Target, a SWIM-type domain-containing protein from Halobacteria: MSSESIQPDVEPRTVRAATEHMTVIEEAPALFSVTTQSGSEYTVDLREGVCSCHDYRNREPEGGCKHLRRTRMEVGQVDVETLTAELERTASELEMSAEQLEQKAQNFNEEASSLEAAIDRLQEVAR

Starting minibinder, 63 residues: QSDRERLEELMREALRRLKRVDYKGKENILILFEIYFEKFGIEAVEEYFERVKALAAEMEARQ

Here is the predicted structure of the unmutated complex.
């Protein structure tokens, strides 16, 4: 089993929209200013589903950039039950991945200890 | 007047009206003008401009 086969299947933009620090301020009807933790500022128009950020302009991702997704969350334009279920599933998948990585780390430590013991035995024989 | 020329005129008018908006905010508003033009055409730009005029008037009235 490898860490790559354990990778959770999540939409990163939804996770970022839900978890990143963003300040969303409505400047006019359906027109929002979104300021990120880094201090970058973008404008979102929820009426037309557009954003001034590079992700929207260059990729036009299905479901929107993280700024569009966050703004929809802030104004209540999301199905809360569906979003909550998605986030709970994502958290569970990440917890499972973390457990599997911890187990792999423990296995490596055990292997290193076994090698050290084998080295000690070989050195005793060579005496 | 071509649609491109009209777009540029409206963008300039928006900048004149948004005196209290900082450089970054003005940049974002201009980017939206370009997006509207590319995706929806000049009629959508005209409608967006009406929203910008309303925003500018509201900002002046609050001060």
């Amino acid at each position: 089993m490898s860490s790559e086969s354990i990778q959770p299947d999540v939409e990163p933009r939804t996770v970022r929209a839900a978890t990143e620090h963003m300040t969303v301020i409505e400047e006019a009807p359906a027109l929002f200013s979104v300021t990120t933790q880094s201090g970058s500022e973008y404008t979102v128009d929820l009426r037309e589903g557009v954003c001034s950020c590079h992700d929207y302009r260059n990729r036009e991702p299905e479901g929107g950039c993280k700024h569009l997704r966050r703004t929809r969350m802030e104004v209540g334009q999301v199905d809360v039950e569906t979003l909550t279920a998605e986030l709970e599933r994502t958290a569970s998948e990440l917890e499972m991945s973390a457990e599997q990585l911890e187990q792999k780390a423990q296995n490596f430590n055990e292997e290193a200890s076994s090698l050290e013991a084998a080295i000690d035995r070989l050195q005793e024989v060579a005496r | 007047q071509s649609d491109r020329e009209r777009l540029e005129e409206l963008m300039r008018e928006a900048l004149r009206r948004l005196k209290r908006v900082d450089y970054k905010g003005k940049e974002n508003i201009l980017i939206l003008f370009e997006i509207y033009f590319e995706k929806f055409g000049i009629e959508a730009v005209e409608e967006y401009f009406e929203r910008v005029k309303a925003l500018a008037a509201e900002m002046e009235a609050r001060q």

The site lay mostly on target strands, which presented L31, Y42, T43 and V50 among the acidic E27, E41 and D45. Target loops added P29, R47, E48, S52 and E60, and a helix supplied Y56 and R57. The binder faced this surface mainly with helices 2 and 3. All structures and binding effects were computed, not measured. Below, residues belong to the binder unless marked as the target's.

The first design, E27→Y/A56→V, changed residues in helices 2 and 3 that had no steady hold on the target. When these went in, predicted affinity rose, and this became the working design. Neither new side chain engaged the target, but Y23 gained packing and a hydrogen bond with target E27, L32 reached target C51, and D22 no longer sat near the like charge of target E41. The benefit was probably indirect.

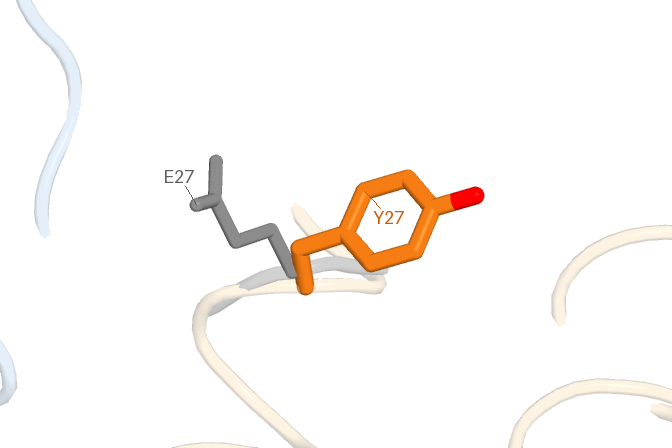
E27→Y, with the old side chain gray and the new orange; target residues, blue in close-ups, are too distant to appear here. Dashes in these pictures mark polar contacts in a single prediction; the discussion ignores those that don't recur across predictions.

In K24→R/I29→M/I35→E/L55→Q, loop residue K24 had rested on target E41, I29 had grazed target T43, I35 had covered target V50, Y56 and R57, and L55 had met target E27 and A28. The predicted effect on affinity was severely detrimental. No reliable complex emerged. Burying a carboxylate at position 35 was a plausible cause, though not an isolated one.

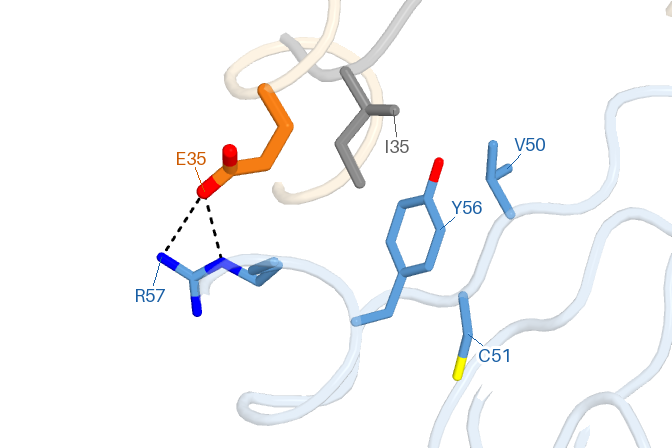
I35→E with target V50, C51, Y56 and R57.

Y36→L/R51→W replaced two partners of target D45. Y36 in helix 2 had hydrogen-bonded to it, while R51 in helix 3 had formed a salt bridge with it and a hydrogen bond to the backbone of target P29. Relative to the working design, the pair was predicted to strongly disfavor complex formation. The binder could not be placed with confidence, perhaps because neither replacement could satisfy that aspartate.

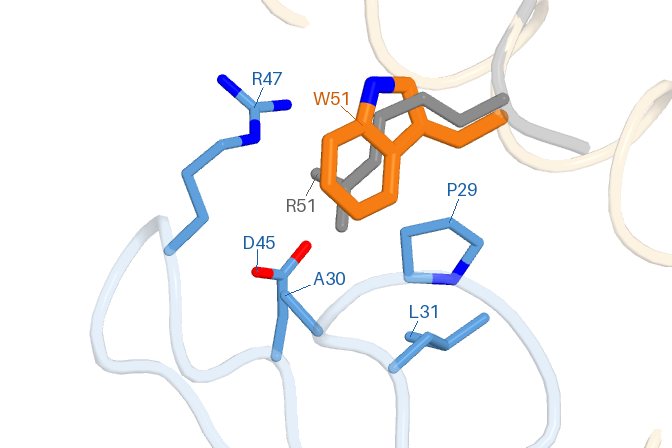
R51→W with target P29, D45 and R47.

K24→L/G25→H/K39→H/R51→L altered the loop beside target E41 and T43, along with the salt bridges from K39 to target E60 and from R51 to target D45. In summary, it was a large predicted setback, with no dependable binding mode. Removing three positive charges probably suited this acidic surface poorly, and losing glycine may have strained the loop.

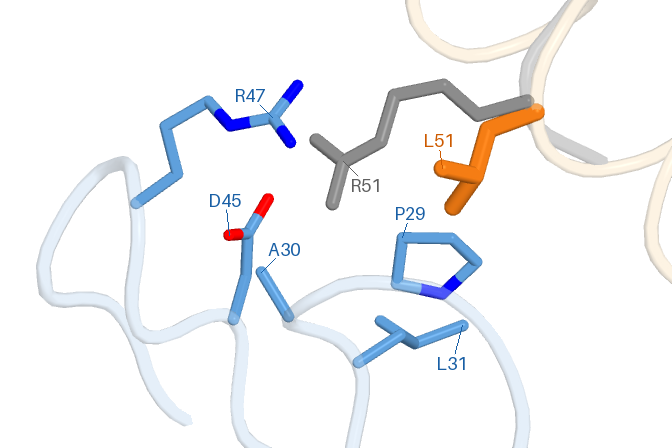
R51→L with target P29, D45 and R47.

L32→H/L55→E was tried next. L32 had sat against target T43, C51 and S52, and L55 against target E27 and A28. Binding dropped sharply, per model, leaving the pose uncertain. Histidine may have fitted poorly in leucine's place, or the glutamate may have repelled target E27.

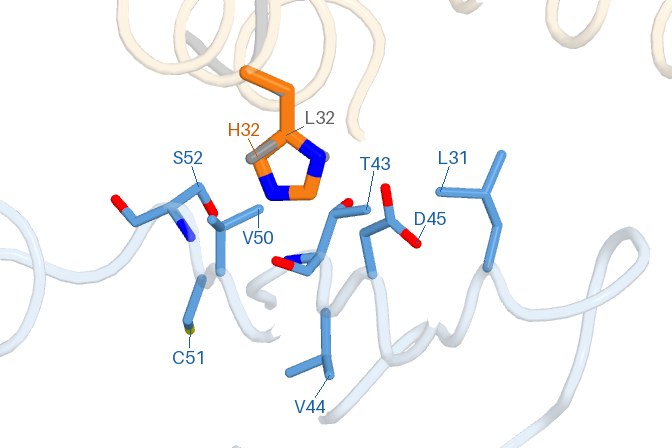
L32→H with target T43, C51 and S52.

L32→Y changed only the helix 2 leucine lying on target T43, C51 and S52. With tyrosine in the binder, predicted affinity fell steeply, and no convincing interface formed. The space against these strands was probably too tight for a large ring.

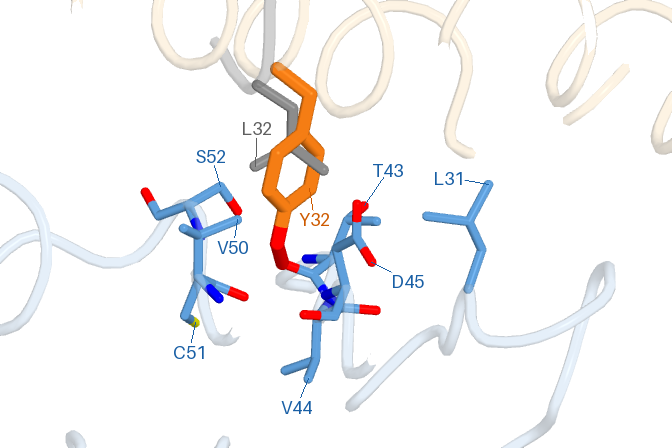
L32→Y with target T43, V50, C51 and S52.

L32→V/K39→Y/E47→D/L55→F changed that leucine again, along with the lysine paired with target E60, a glutamate brushing target R47 and the leucine on target E27 and A28. The expected effect on affinity was highly detrimental. The complex was unresolved. Valine is shorter than leucine and less suited to helices, but the lost salt bridge or the other mutations could equally have been responsible.

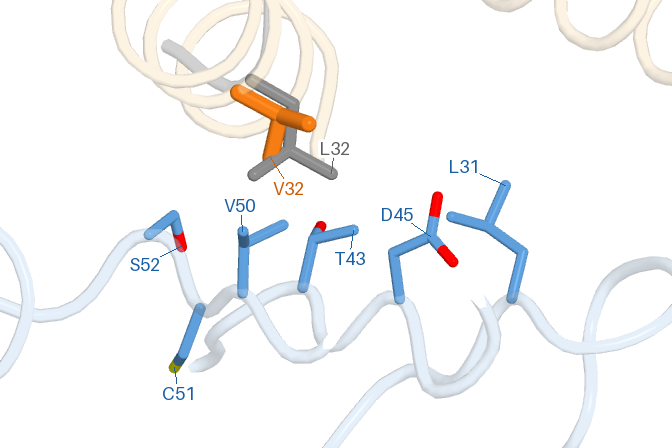
L32→V with target T43, C51 and S52.

N28→L replaced a helix 2 asparagine that had hydrogen-bonded to target S52 and the backbone of target E41 while lying against target Y42 and T43. Compared with the working design, it seemed in the model to greatly disfavor the complex. No trustworthy pose remained. Leucine is similar in size but its side chain cannot hydrogen-bond, suggesting that the amide helped position the helix.

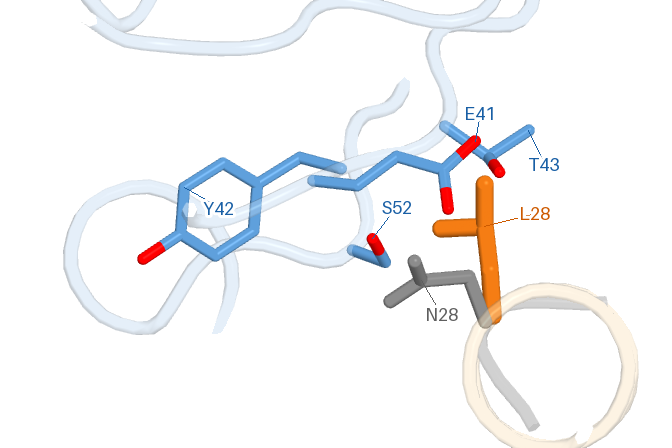
N28→L with target E41, Y42, T43 and S52.

N28→Y/R51→E changed both the asparagine bonded to target E41 and S52 and the arginine bonded to target P29 and D45. The computed verdict was a major setback, with no settled placement. Tyrosine probably could not reproduce the amide's geometry, and glutamate would have faced the like charge of target D45.

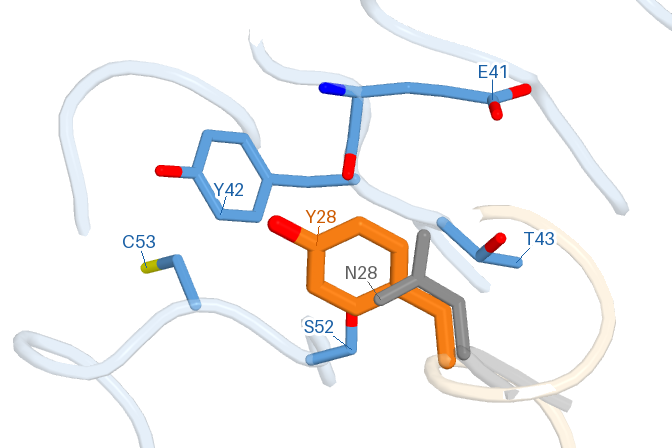
N28→Y with target E41, Y42, T43 and S52.

K19→E was tried in helix 1, reversing a charge that had no lasting target contact. Binding rose greatly, per model, and this became the working design. E19 made no steady contact either, while Y23 lost its hydrogen bond to target E27 and I35 its packing on target R57. The contacts did not explain the gain; a better charge balance within the binder was one possibility.

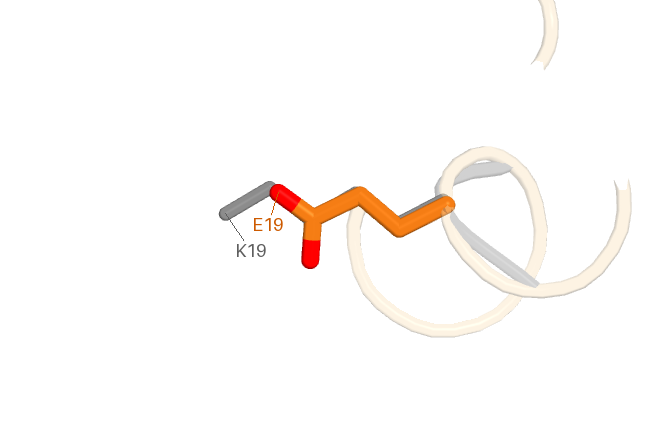
K19→E, with no target residue near enough to draw.

K24→R replaced a loop lysine that by then only skimmed target E41. When arginine went in, predicted affinity held, and the working design kept K24. R24 packed against target E41 and formed a salt bridge with it, and K39 met target Y56. The new ion pair may have repaid little more than the cost of shedding water.

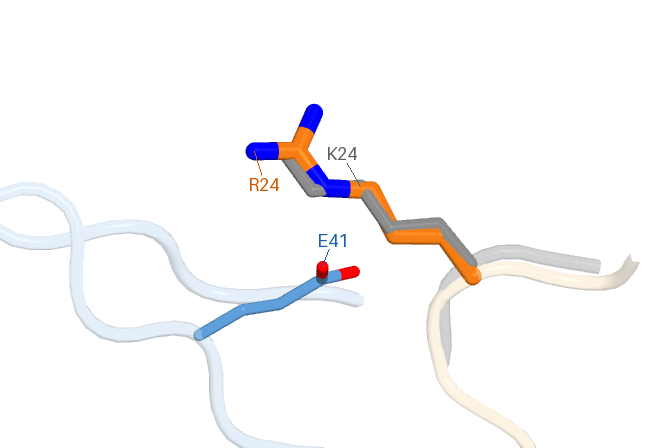
K24→R with target E41.

V56→A restored the starting residue at a helix 3 position without steady target contact. The modelled effect on affinity was strongly detrimental, so V56 stayed. Alanine also stood clear of the target, yet Y23 left target E27 and D22 again approached target E41. A new salt bridge from R62 to target E27 and packing of Y48 on target L31 evidently did not compensate. Valine may have supported the binder's own packing, which could also account for the first design's gain.

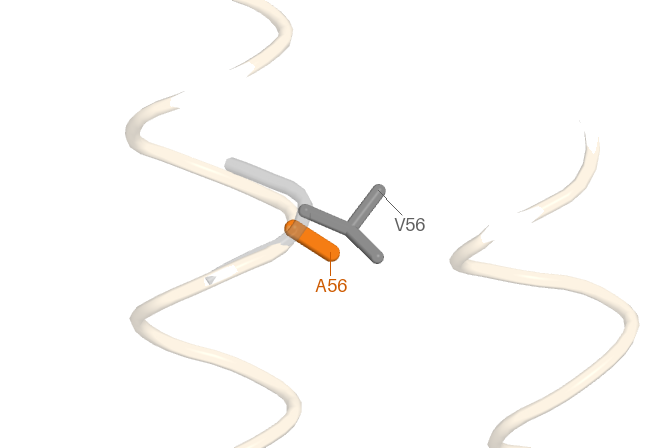
V56→A, with no target residue near enough to draw.

N28→Y/I31→V/K39→W/Y48→I involved the hydrogen bonds from N28 to target E41 and S52, the packing of I31 on target S52 and R57, the bridge from K39 to target E60, and the light touch of Y48 on target L31. Against the working design, it was predicted to heavily disfavor association. No clear binding geometry survived. Losing N28 was a likely contributor, given the result with leucine there.

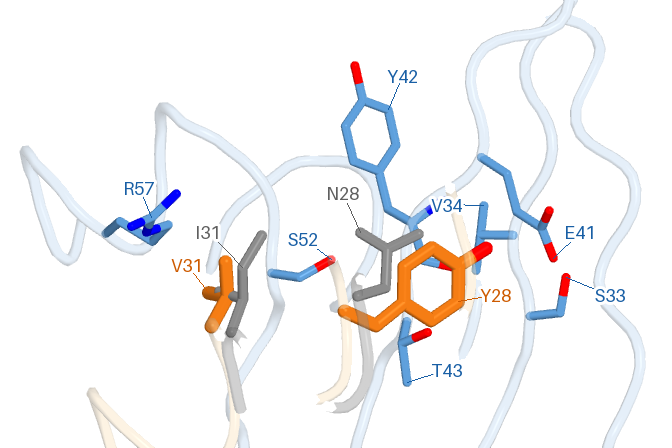
N28→Y/I31→V with target E41, Y42, S52 and R57.

In M11→K/F37→Y/Y48→F/E58→D, only Y48 had reached the target, just brushing target L31. In sum, this was a predicted improvement, and all four mutations entered the working design. F48 lightly touched target L31 and D45, the other three made no steady contact, and I35 regained target R57. These small shifts did not single out any one mutation.

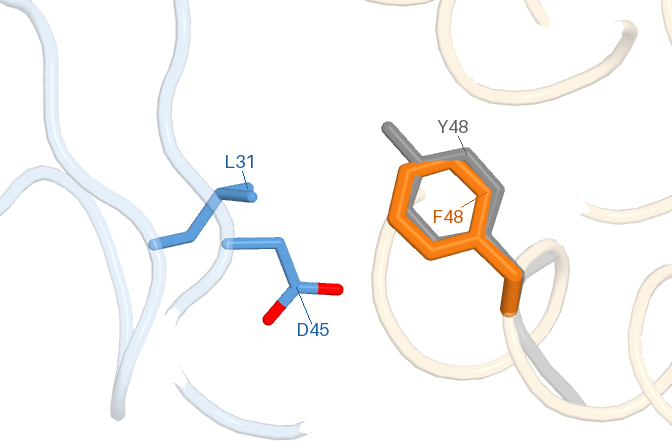
Y48→F with target L31 and D45.

I35→H/L55→Q was tried where isoleucine had covered target V50, Y56 and R57, and leucine target E27 and A28. Binding dropped markedly, per model. H35 hydrogen-bonded to the backbone of target C51 and lay on target S52, Y56 and R57, but left target V50. Q55 kept only target A28, Y36 stopped packing on target D45, and R51 lost its bond to target P29. The added hydrogen bond apparently could not offset a poorer fit.

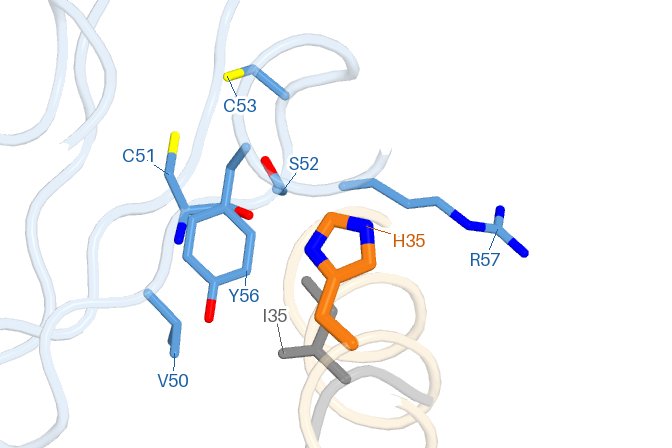
I35→H with target V50, C51, S52, Y56 and R57.

R51→E alone reversed the charge of the residue that had bonded to target D45 and P29 and lain along target R47. With glutamate there, predicted affinity fell drastically, and no credible complex was found. Pairing with target D45 and the nearby backbone seemed to matter more than relieving repulsion from target R47.

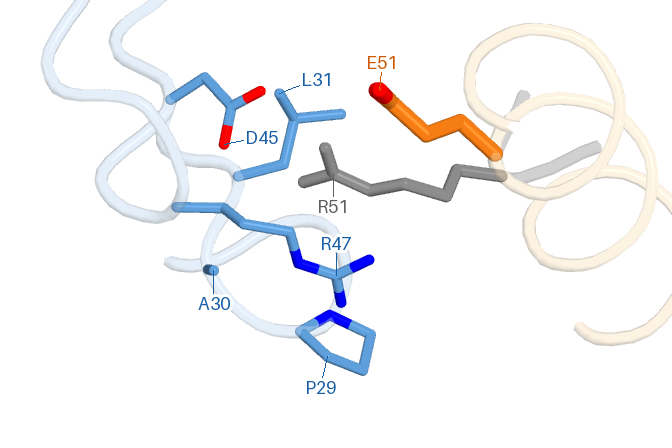
R51→E with target P29, D45 and R47.

The best design carried M11→K/K19→E/E27→Y/F37→Y/Y48→F/A56→V/E58→D and was predicted to bind far better than the start, through a confidently modelled interface: QSDRERLEELKREALRRLERVDYKGKYNILILFEIYYEKFGIEAVEEFFERVKALVADMEARQ

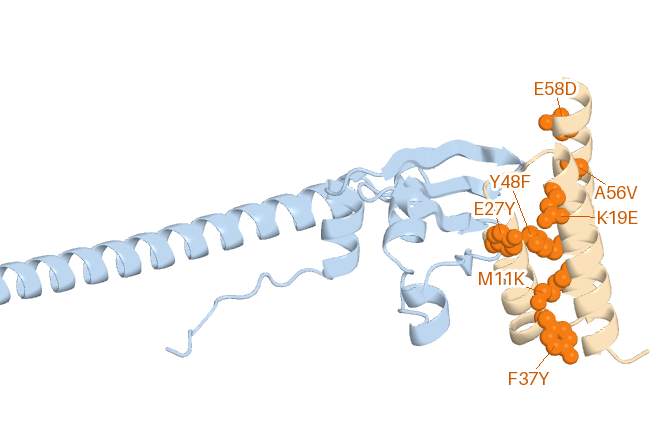
The final complex, with the target pale blue, the binder pale orange and side chains that differ from the start as orange spheres.

For this target, the predictions favored a small hydrogen-bonding amide at binder position 28 for target E41 and S52, leucine at 32 against target T43 and C51, and arginine at 51 for target D45 and P29. Single mutations supported each of these. Aliphatic residues at 31, 35 and 55, tyrosine at 36 for target D45 and lysine at 39 for target E60 also appeared suitable, though they were changed only in combination. Y23, K24 and F40 completed the interface against target E27, E41 and E48 respectively, with arginine equally acceptable at 24.

The predictions argued against hydrophobic replacements at 28, rings at 32 and loss of the arginine at 51, and, less certainly, against polar residues at 35 and 55. They favored preserving the central contacts and varying positions outside or at the edge of the interface, where E19 and V56 had the clearest support.